A methionine on a helix of the target, a PAS domain-containing protein from Caulobacterales, offers a hydrophobic anchor at one end of the binding site. Strand residues and several arginines lie further along. The binder is a three-helix minibinder of 73 residues. All structures and binding effects here are computed predictions, not measurements.

Target: MVHPNTERLTEYWRAQRGDALAPRRADIDPMAFHTLLPQAIIVGRSNQGRFPFRLVGGLVSDLHRQDLRGRCLLELWRAGDRWRLKSALEIARRRPEPVVIHADALIDGAVPLPLEILLAPLTGPSGEIDRFLGLYQPLGSVGQMQGRPIRDLAMVAITGGGEGDEARALRLASLDGRRIA

Starting binder: MIFERMKRLFKRIRKFFHKLLDIDDDDDDDEADLAFSIFKELMEELKFYEKNDPKAFKDLLKLARKNPDFFKQ

Modelled complex:
């Protein structure tokens, strides 16, 4: 159950993937999802396990009121959530598979803004996953932030990168177990 | 002609999007900053054309999506 915008970009990702494990970053056409570009991000992956922002849509910059380019994605999250996010992204890079995060954007003096954040892996020229194409999707009115920036992102739920797979695996194994036995 | 200006805009958006997508850790920060600044300006220009000439914009968008190589020259 994801927002239609998240579904739209995920479907585009799948279409560009075709029979491969993930789309090549060279094949991504920003004009195919241009209305989502204000909400879009690109993060890389460094040898030190950092995930620096390479492209930050205008909405995303406005929500954080920060120049995010070059900053590590993990640093925007509460310290207690960073390891879980890092682990999920490393698994998503190896499978590969998209990650969808439900987060609360914590804002001083205002109620948290629920966000849905997609991070979908892309292959580079070497065939390794070296980028994520992402989307910030507000699930509430941005006006409730009262013009104040996000202080921290707090993880509510995560799907992909090893999270949520248990339920799907049980459904698939139930079908295969019937056949095997 | 407005259609030709929009074609150049789409082409430049694709170019700078991919330039940003390809930046790695050892690339020049000044070059990366410039590319990002240009991309932001192109996005504002895109919003302007979509708002002010939506029919021509929609027609060109269909061409660009239908043939991604249409603007490669």
């Amino acid at each position: 159950m994801v927002h239609p915008n998240t579904e739209r970009l995920t479907e585009y990702w799948r279409a560009q993937r075709g029979d491969a494990l993930a789309p090549r970053r060279a094949d991504i056409d920003p004009m195919a999802f241009h209305t989502l570009l204000p909400q879009a991000i690109i993060v890389g992956r460094s040898n030190q396990g950092r995930f620096p922002f390479r492209l930050v849509g205008g909405l995303v910059s406005d929500l954080h009121r920060q120049d995010l380019r070059g900053r590590c994605l993990l640093e925007l999250w509460r310290a207690g959530d960073r390891w879980r996010l890092k682990s999920a992204l490393e698994i998503a890079r190896r499978r590969p598979e998209p990650v969808v995060i439900h987060a609360d954007a914590l804002i001083d003096g205002a109620v948290p803004l629920p966000l849905e954040i997609l991070l979908a892996p892309l292959t580079g020229p070497s065939g390794e996953i070296d980028r994520f194409l992402g989307l910030y999707q507000p699930l509430g009115s941005v006006g409730q932030m009262q013009g104040r920036p996000i202080r921290d992102l707090a993880m509510v739920a995560i799907t992909g990168g090893g999270e949520g797979d248990e339920a799907r695996a049980l459904r698939l194994a139930s079908l295969d177990g019937r056949r095997i036995a | 002609m407005i259609f030709e200006r929009m074609k150049r805009l789409f082409k430049r958006i694709r170019k700078f999007f991919h330039k940003l997508l390809d930046i790695d850790d050892d690339d020049d920060d000044d070059e990366a900053d410039l590319a990002f600044s240009i991309f932001k300006e192109l996005m504002e220009e895109l919003k302007f054309y979509e708002k002010n000439d939506p029919k021509a914009f929609k027609d060109l968008l269909k061409l660009a999506r239908k043939n991604p190589d249409f603007f490669k020259q």

Each round changes the binder and compares the result with the running best, initially the starting design.

## Round 1: position 20

Binder Leu20, in the first helix, rests against target Leu55. What follows from changing leucine 20 to phenylalanine?

Predicted affinity falls sharply. The ring still meets Leu55, but binder Leu21 and Ile23 lose contacts with target Arg131 and Arg54. Its bulk may displace these neighbours.

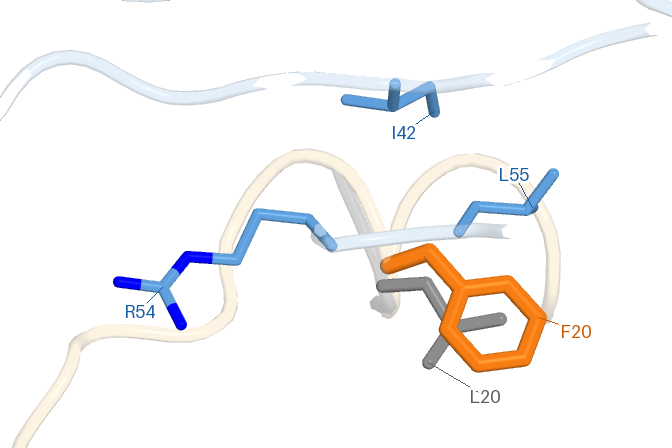
Leucine 20 to phenylalanine near target Ile42, Arg54 and Leu55, with the old side chain gray, the new one orange and target residues blue. Here and below, any dashes link polar atoms that lie close in one sampled model; the text goes by what most predictions agree on, which may be fewer bonds.

## Round 2: positions 36 and 65

Binder Phe36, in the second helix, touches target Val56 and Arg69. Binder Arg65, in the third, hydrogen-bonds to the backbone of target Met31 and Ala32, close to positively charged target Arg8. What about phenylalanine 36 to glycine with arginine 65 to lysine?

The pair ranks about level and is not kept. Neither new residue holds a steady contact, suggesting that neither original is essential.

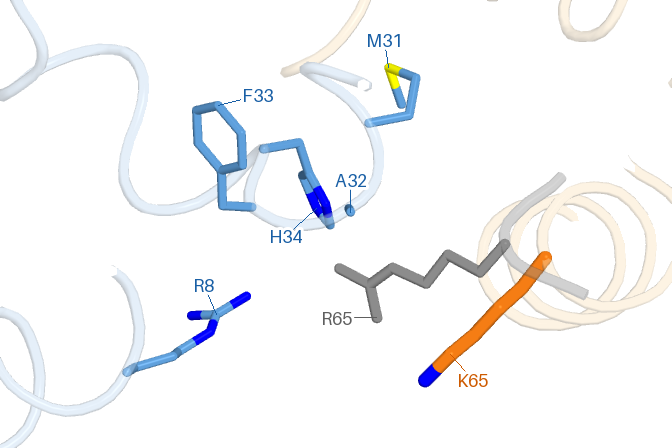
Arginine 65 to lysine near target Arg8, Met31 and Ala32.

## Round 3: positions 23 and 65

Binder Ile23, in a loop, leans on target Arg54 and makes backbone hydrogen bonds to it and Arg131. How does isoleucine 23 to glutamate fare alongside arginine 65 to phenylalanine?

Predicted binding hardly moves. Glu23 trades its backbone bond to Arg54 for a salt bridge with target Arg69, while Phe65 finds no lasting partner. Gains and losses may cancel.

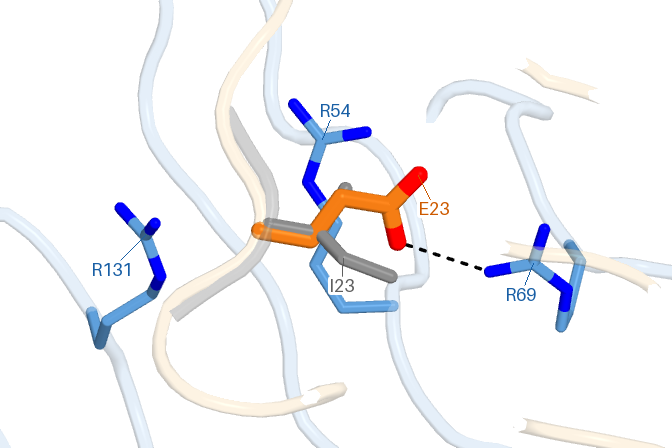
Isoleucine 23 to glutamate near target Arg54, Arg69 and Arg131.

## Round 4: position 36

What does phenylalanine 36 to histidine do to the ring lying against target Val56 and Arg69?

The ranking is essentially unchanged. His36 still touches Arg69 and hydrogen-bonds to the Val56 backbone, apparently an even exchange.

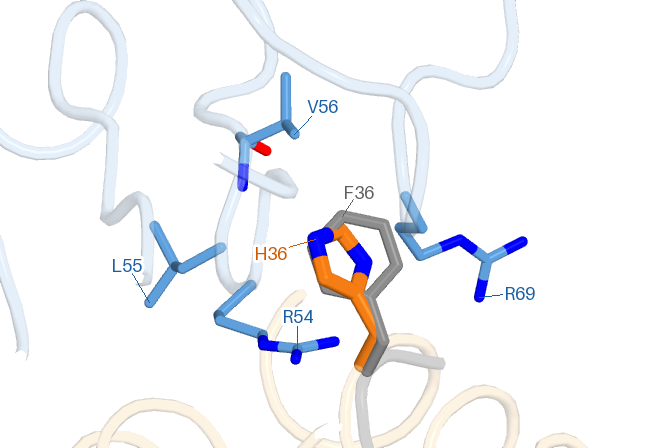
Phenylalanine 36 to histidine near target Val56 and Arg69.

## Round 5: positions 25 and 32

Binder Asp25, in the loop, forms a salt bridge with target Arg54, and binder Ala32, in the second helix, grazes target Arg69. What comes of aspartate 25 to alanine plus alanine 32 to glutamate?

Together they are predicted to diminish binding. Ala25 settles against target Gly44, Arg45, Ser46 and Pro52, while Glu32 takes over the salt bridge. Either substitution could be responsible.

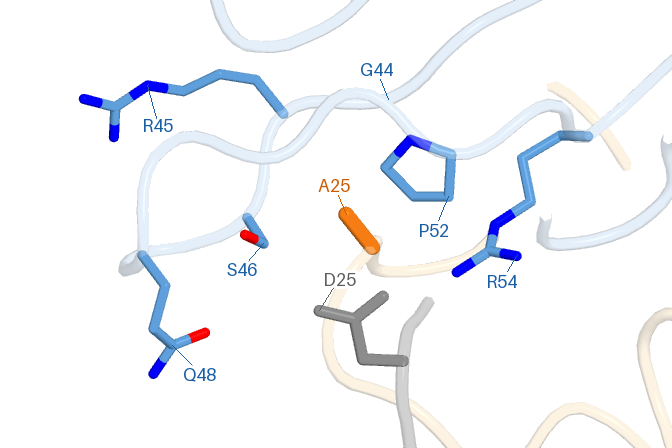
Aspartate 25 to alanine near target Ser46, Pro52 and Arg54.

## Round 6: positions 18 and 43

Binder His18 touches target Ala26 and hydrogen-bonds to the backbone of target Ile28; binder Met43 meets target Leu37. How do histidine 18 to arginine and methionine 43 to histidine perform?

This design ranks far lower. Arg18 bonds to the Ala26 backbone instead, and His43 touches target Leu37 and Pro38. The lost Ile28 bond or a polar ring on a hydrophobic patch could be the cause.

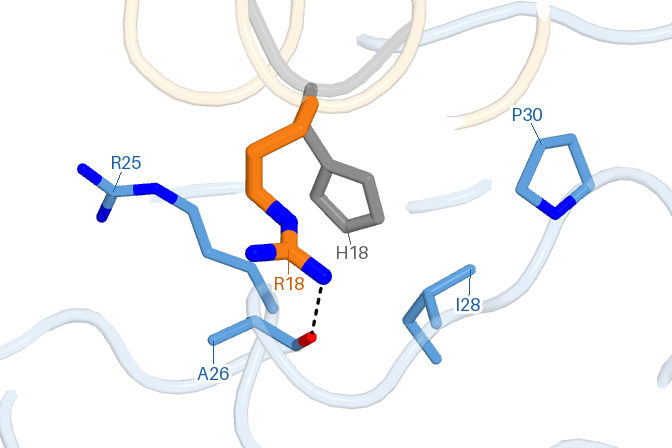
Histidine 18 to arginine near target Ala26 and Ile28.

## Round 7: position 65

Binder Arg65 bonds to the backbone of target Met31 and Ala32, near target Arg8. What happens with arginine 65 to leucine?

Predicted affinity rises, making this the running best. Leu65 nestles against Met31 and Ala32 without the like-charge repulsion. The packing probably matters, since phenylalanine also removed the charge but made no steady contact and, in its pairing, brought no gain.

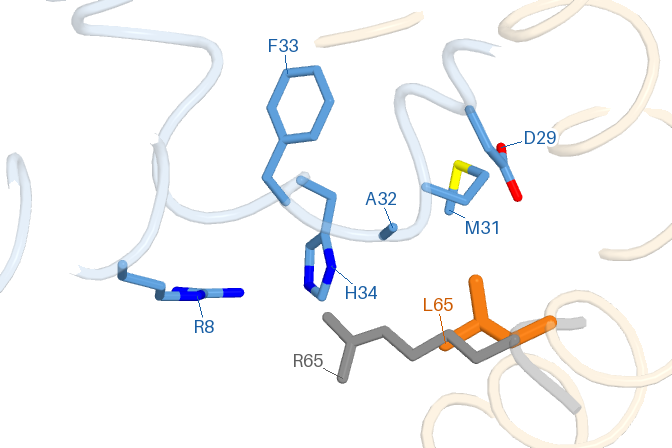
Arginine 65 to leucine near target Arg8, Met31 and Ala32.

## Round 8: position 36

Binder Phe36 now touches target Leu55, Val56 and Arg69. What is the effect of phenylalanine 36 to proline?

The variant ranks lower. Pro36 reaches only Arg69. Since glycine and histidine were tolerated, proline's disruption of the helix is a likelier cause than the missing ring.

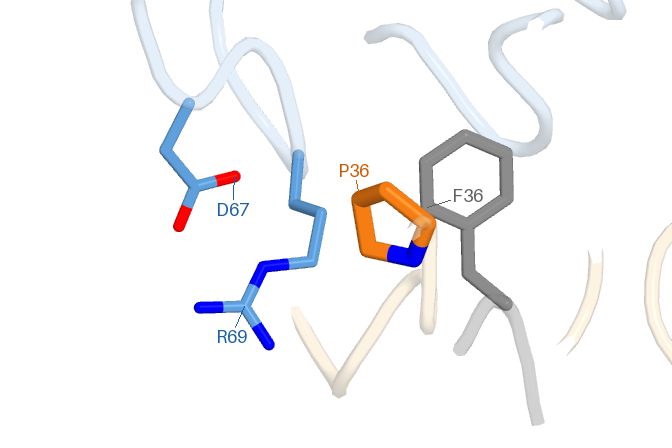
Phenylalanine 36 to proline near target Asp67 and Arg69, with the old binder laid onto the new pose.

## Round 9: positions 1 and 21

Binder Met1 has no steady contact, while binder Leu21 lies against target Arg25, Ile42 and Arg131. What about methionine 1 to serine with leucine 21 to threonine?

The pair is predicted to boost binding and becomes the running best. Ser1 makes no steady contact either. Thr21 stops packing against Arg131 but keeps the backbone bond to it, and binder Phe17 gains target Phe33. A smaller residue may seat the helix better, though neither substitution is tested alone.

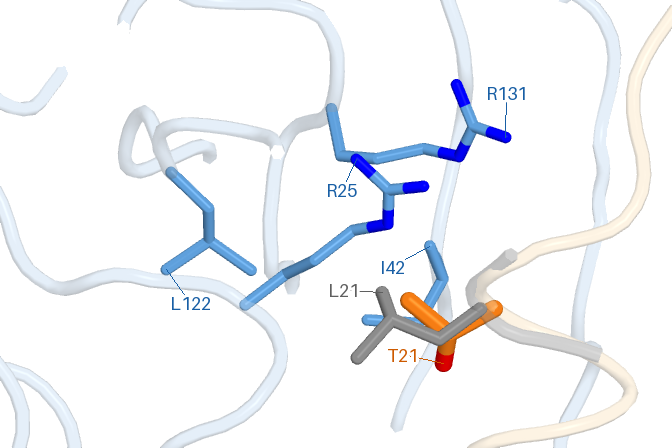
Leucine 21 to threonine near target Arg25, Ile42 and Arg131.

## Round 10: position 33

Binder Asp33, in the second helix, forms a salt bridge with target Arg69. Where does aspartate 33 to tryptophan lead?

It ranks much lower. Trp33 holds no steady contact, and binder Phe17 and Thr21 lose target Phe33 and Arg25, respectively. The large ring probably shifts the pose.

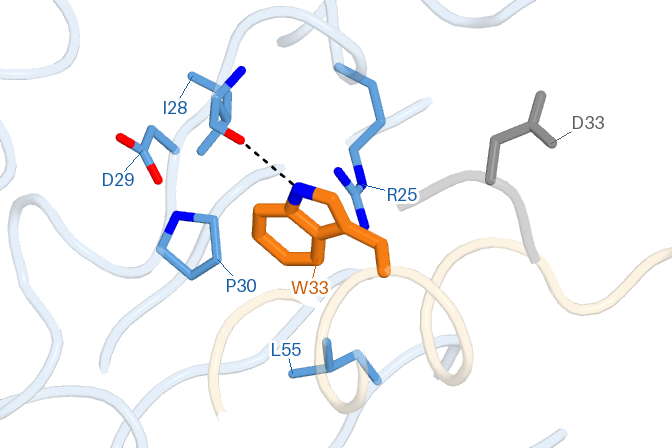
Aspartate 33 to tryptophan with target Arg25, Asp29 and Leu55, the old binder laid onto the new pose.

## Round 11: position 20

Binder Leu20 still meets target Leu55. How does leucine 20 to phenylalanine behave with Thr21 next door?

Again, predicted affinity falls steeply. Phe20 keeps Leu55, but binder His18 loses target Ala26. Different neighbours suffer this time, hinting at a general problem of fit.

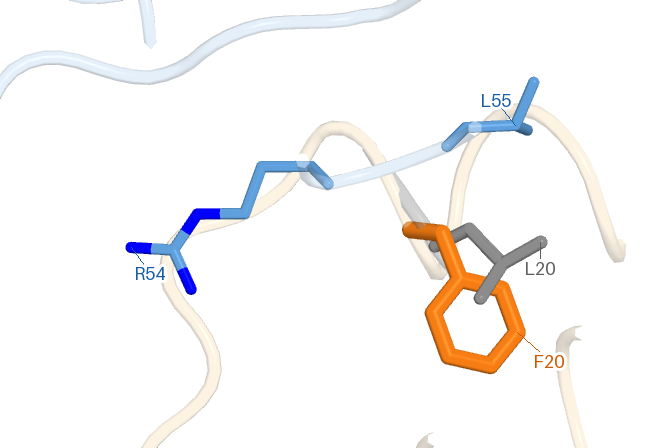
Leucine 20 to phenylalanine near target Arg54 and Leu55.

## Round 12: position 23

Binder Ile23 uses both side chain and backbone against target Arg54. What does isoleucine 23 to alanine change?

The two designs rank about equally. Ala23 preserves the backbone bonds to target Arg54 and Arg131, so the side chain seems dispensable.

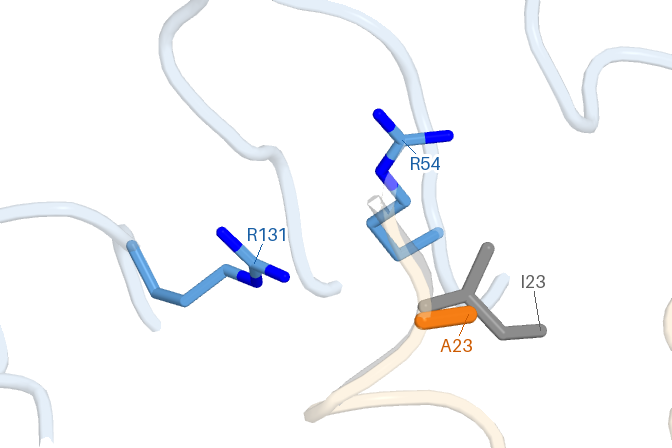
Isoleucine 23 to alanine near target Arg54 and Arg131.

## Round 13: position 32

Binder Ala32 now has no steady contact. What does alanine 32 to glutamate do alone?

It is predicted to diminish binding greatly. Glu32 only brushes target Arg54 and Arg69, while binder Phe17 loses target Phe33 and binder Phe36 loses target Val56. The longer side chain may disturb nearby packing.

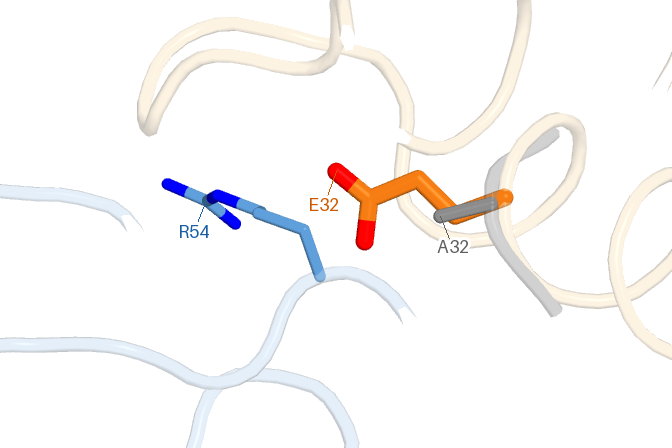
Alanine 32 to glutamate near target Arg54.

## Round 14: positions 40 and 43

In the binder's second helix, Lys40 has no steady partner and Met43 touches target Leu37. How do lysine 40 to leucine and methionine 43 to valine fare?

Predicted affinity falls. Leu40 skims target Val56 and Gly58, and Val43 keeps Leu37, but binder Phe17 loses it. Valine's poor fit to helices might contribute, though the two effects cannot be separated.

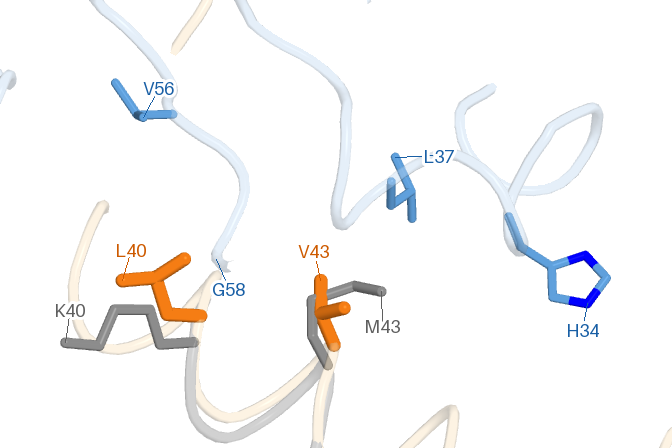
Methionine 43 to valine and lysine 40 to leucine near target Leu37, Val56 and Gly58.

## Round 15: positions 20 and 32

Binder Leu20 touches target Leu55, and binder Ala32 holds no steady contact. What if leucine 20 to phenylalanine joins alanine 32 to glutamate?

The combination ranks far lower. Phe20 stays on Leu55, and salt bridges form from Glu32 to target Arg54 and from binder Lys40 to target Asp62. These apparently cannot offset two individually costly substitutions.

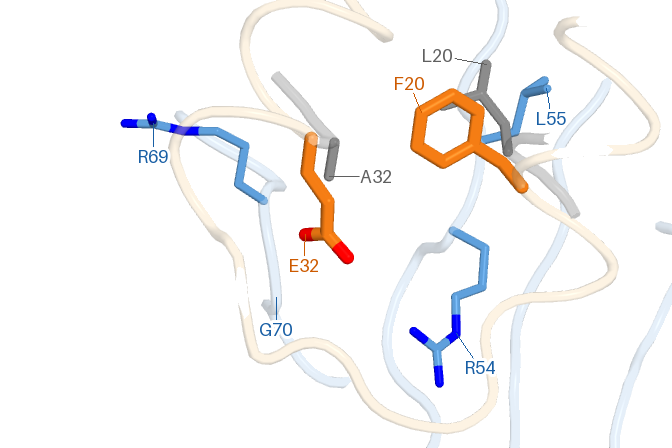
Leucine 20 to phenylalanine and alanine 32 to glutamate near target Arg54, Leu55 and Arg69.

## Round 16: position 33

Binder Asp33 pairs with target Arg69. What results from aspartate 33 to glutamine?

Predicted binding holds steady. Gln33 still touches Arg69, and the binder's own Asp29 picks up the salt bridge, which may compensate.

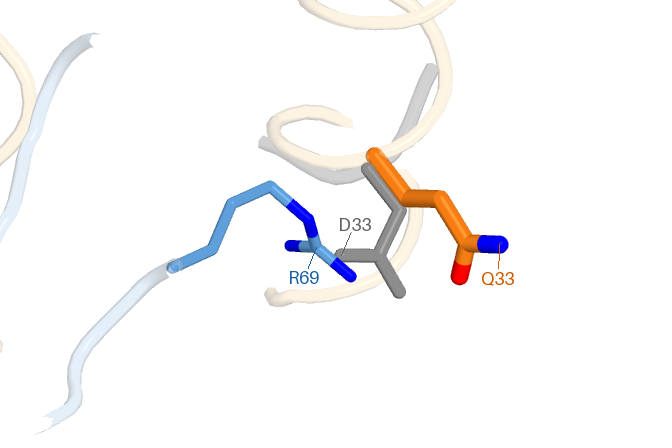
Aspartate 33 to glutamine near target Arg69.

## Round 17: positions 14 and 20

Binder Arg14 forms a salt bridge with target Asp29 and lies along target Pro30 and Met31; binder Leu20 meets target Leu55. What about arginine 14 to asparagine with leucine 20 to arginine?

The design ranks far lower, and its placement on the target is too uncertain to read contacts. Losing the salt bridge or putting a charge against Leu55 could each be to blame.

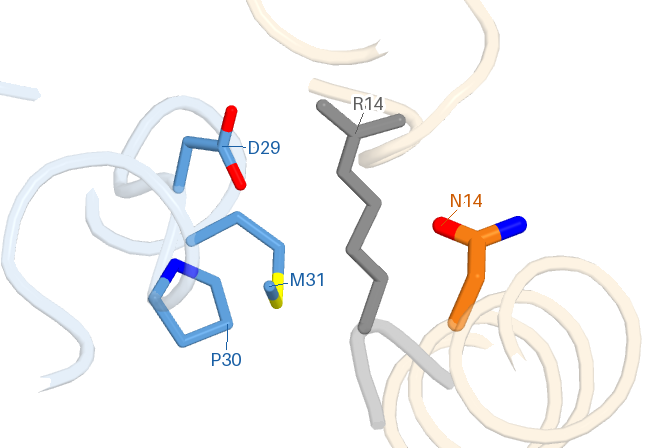
Arginine 14 to asparagine near target Asp29, Pro30 and Met31, with the variant laid onto the earlier design's pose.

## What the target wants

The best design, from round 9, carries methionine 1 to serine, leucine 21 to threonine and arginine 65 to leucine. It ranks far higher than the start, with a confidently predicted interface.

Final binder: SIFERMKRLFKRIRKFFHKLTDIDDDDDDDEADLAFSIFKELMEELKFYEKNDPKAFKDLLKLALKNPDFFKQ

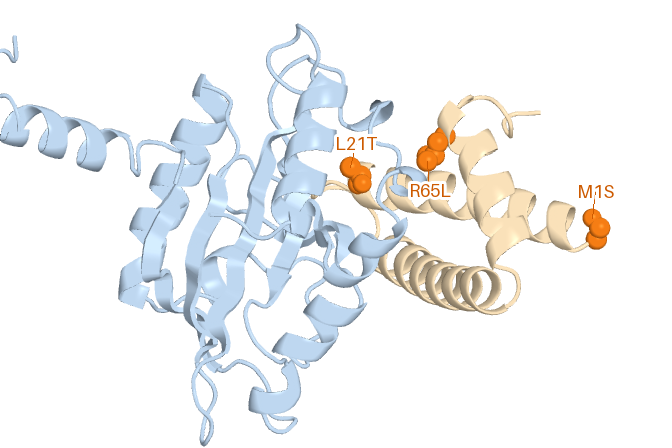
The final complex, with the target pale blue, the binder pale orange and side chains that differ from the start as orange spheres.

The predictions favor hydrophobic cover for target Met31, supplied by binder Phe10, Ile13, Leu46, Leu61 and Leu65. Binder Phe17, never substituted, spans the hydrophobic patch from target Ile28 to Leu55. Beside it, leucine suits binder position 20, and threonine at 21 is favored together with Ser1.

Polar contacts surround this core in the model. Binder Arg14 pairs with target Asp29, and His18 bonds to the target's Ile28 backbone. Binder Asp22, Asp25 and Asp33 meet target Arg25, Arg54 and Arg69, while the binder backbone from 21 to 23 holds target Arg131.

Binder positions 23 and 36 tolerate varied side chains, and 33 accepts glutamine. The predictions disfavor phenylalanine at 20, glutamate at 32, tryptophan at 33 and proline at 36, and counsel caution at 14, 18 and 43, changed only in pairs that ranked lower.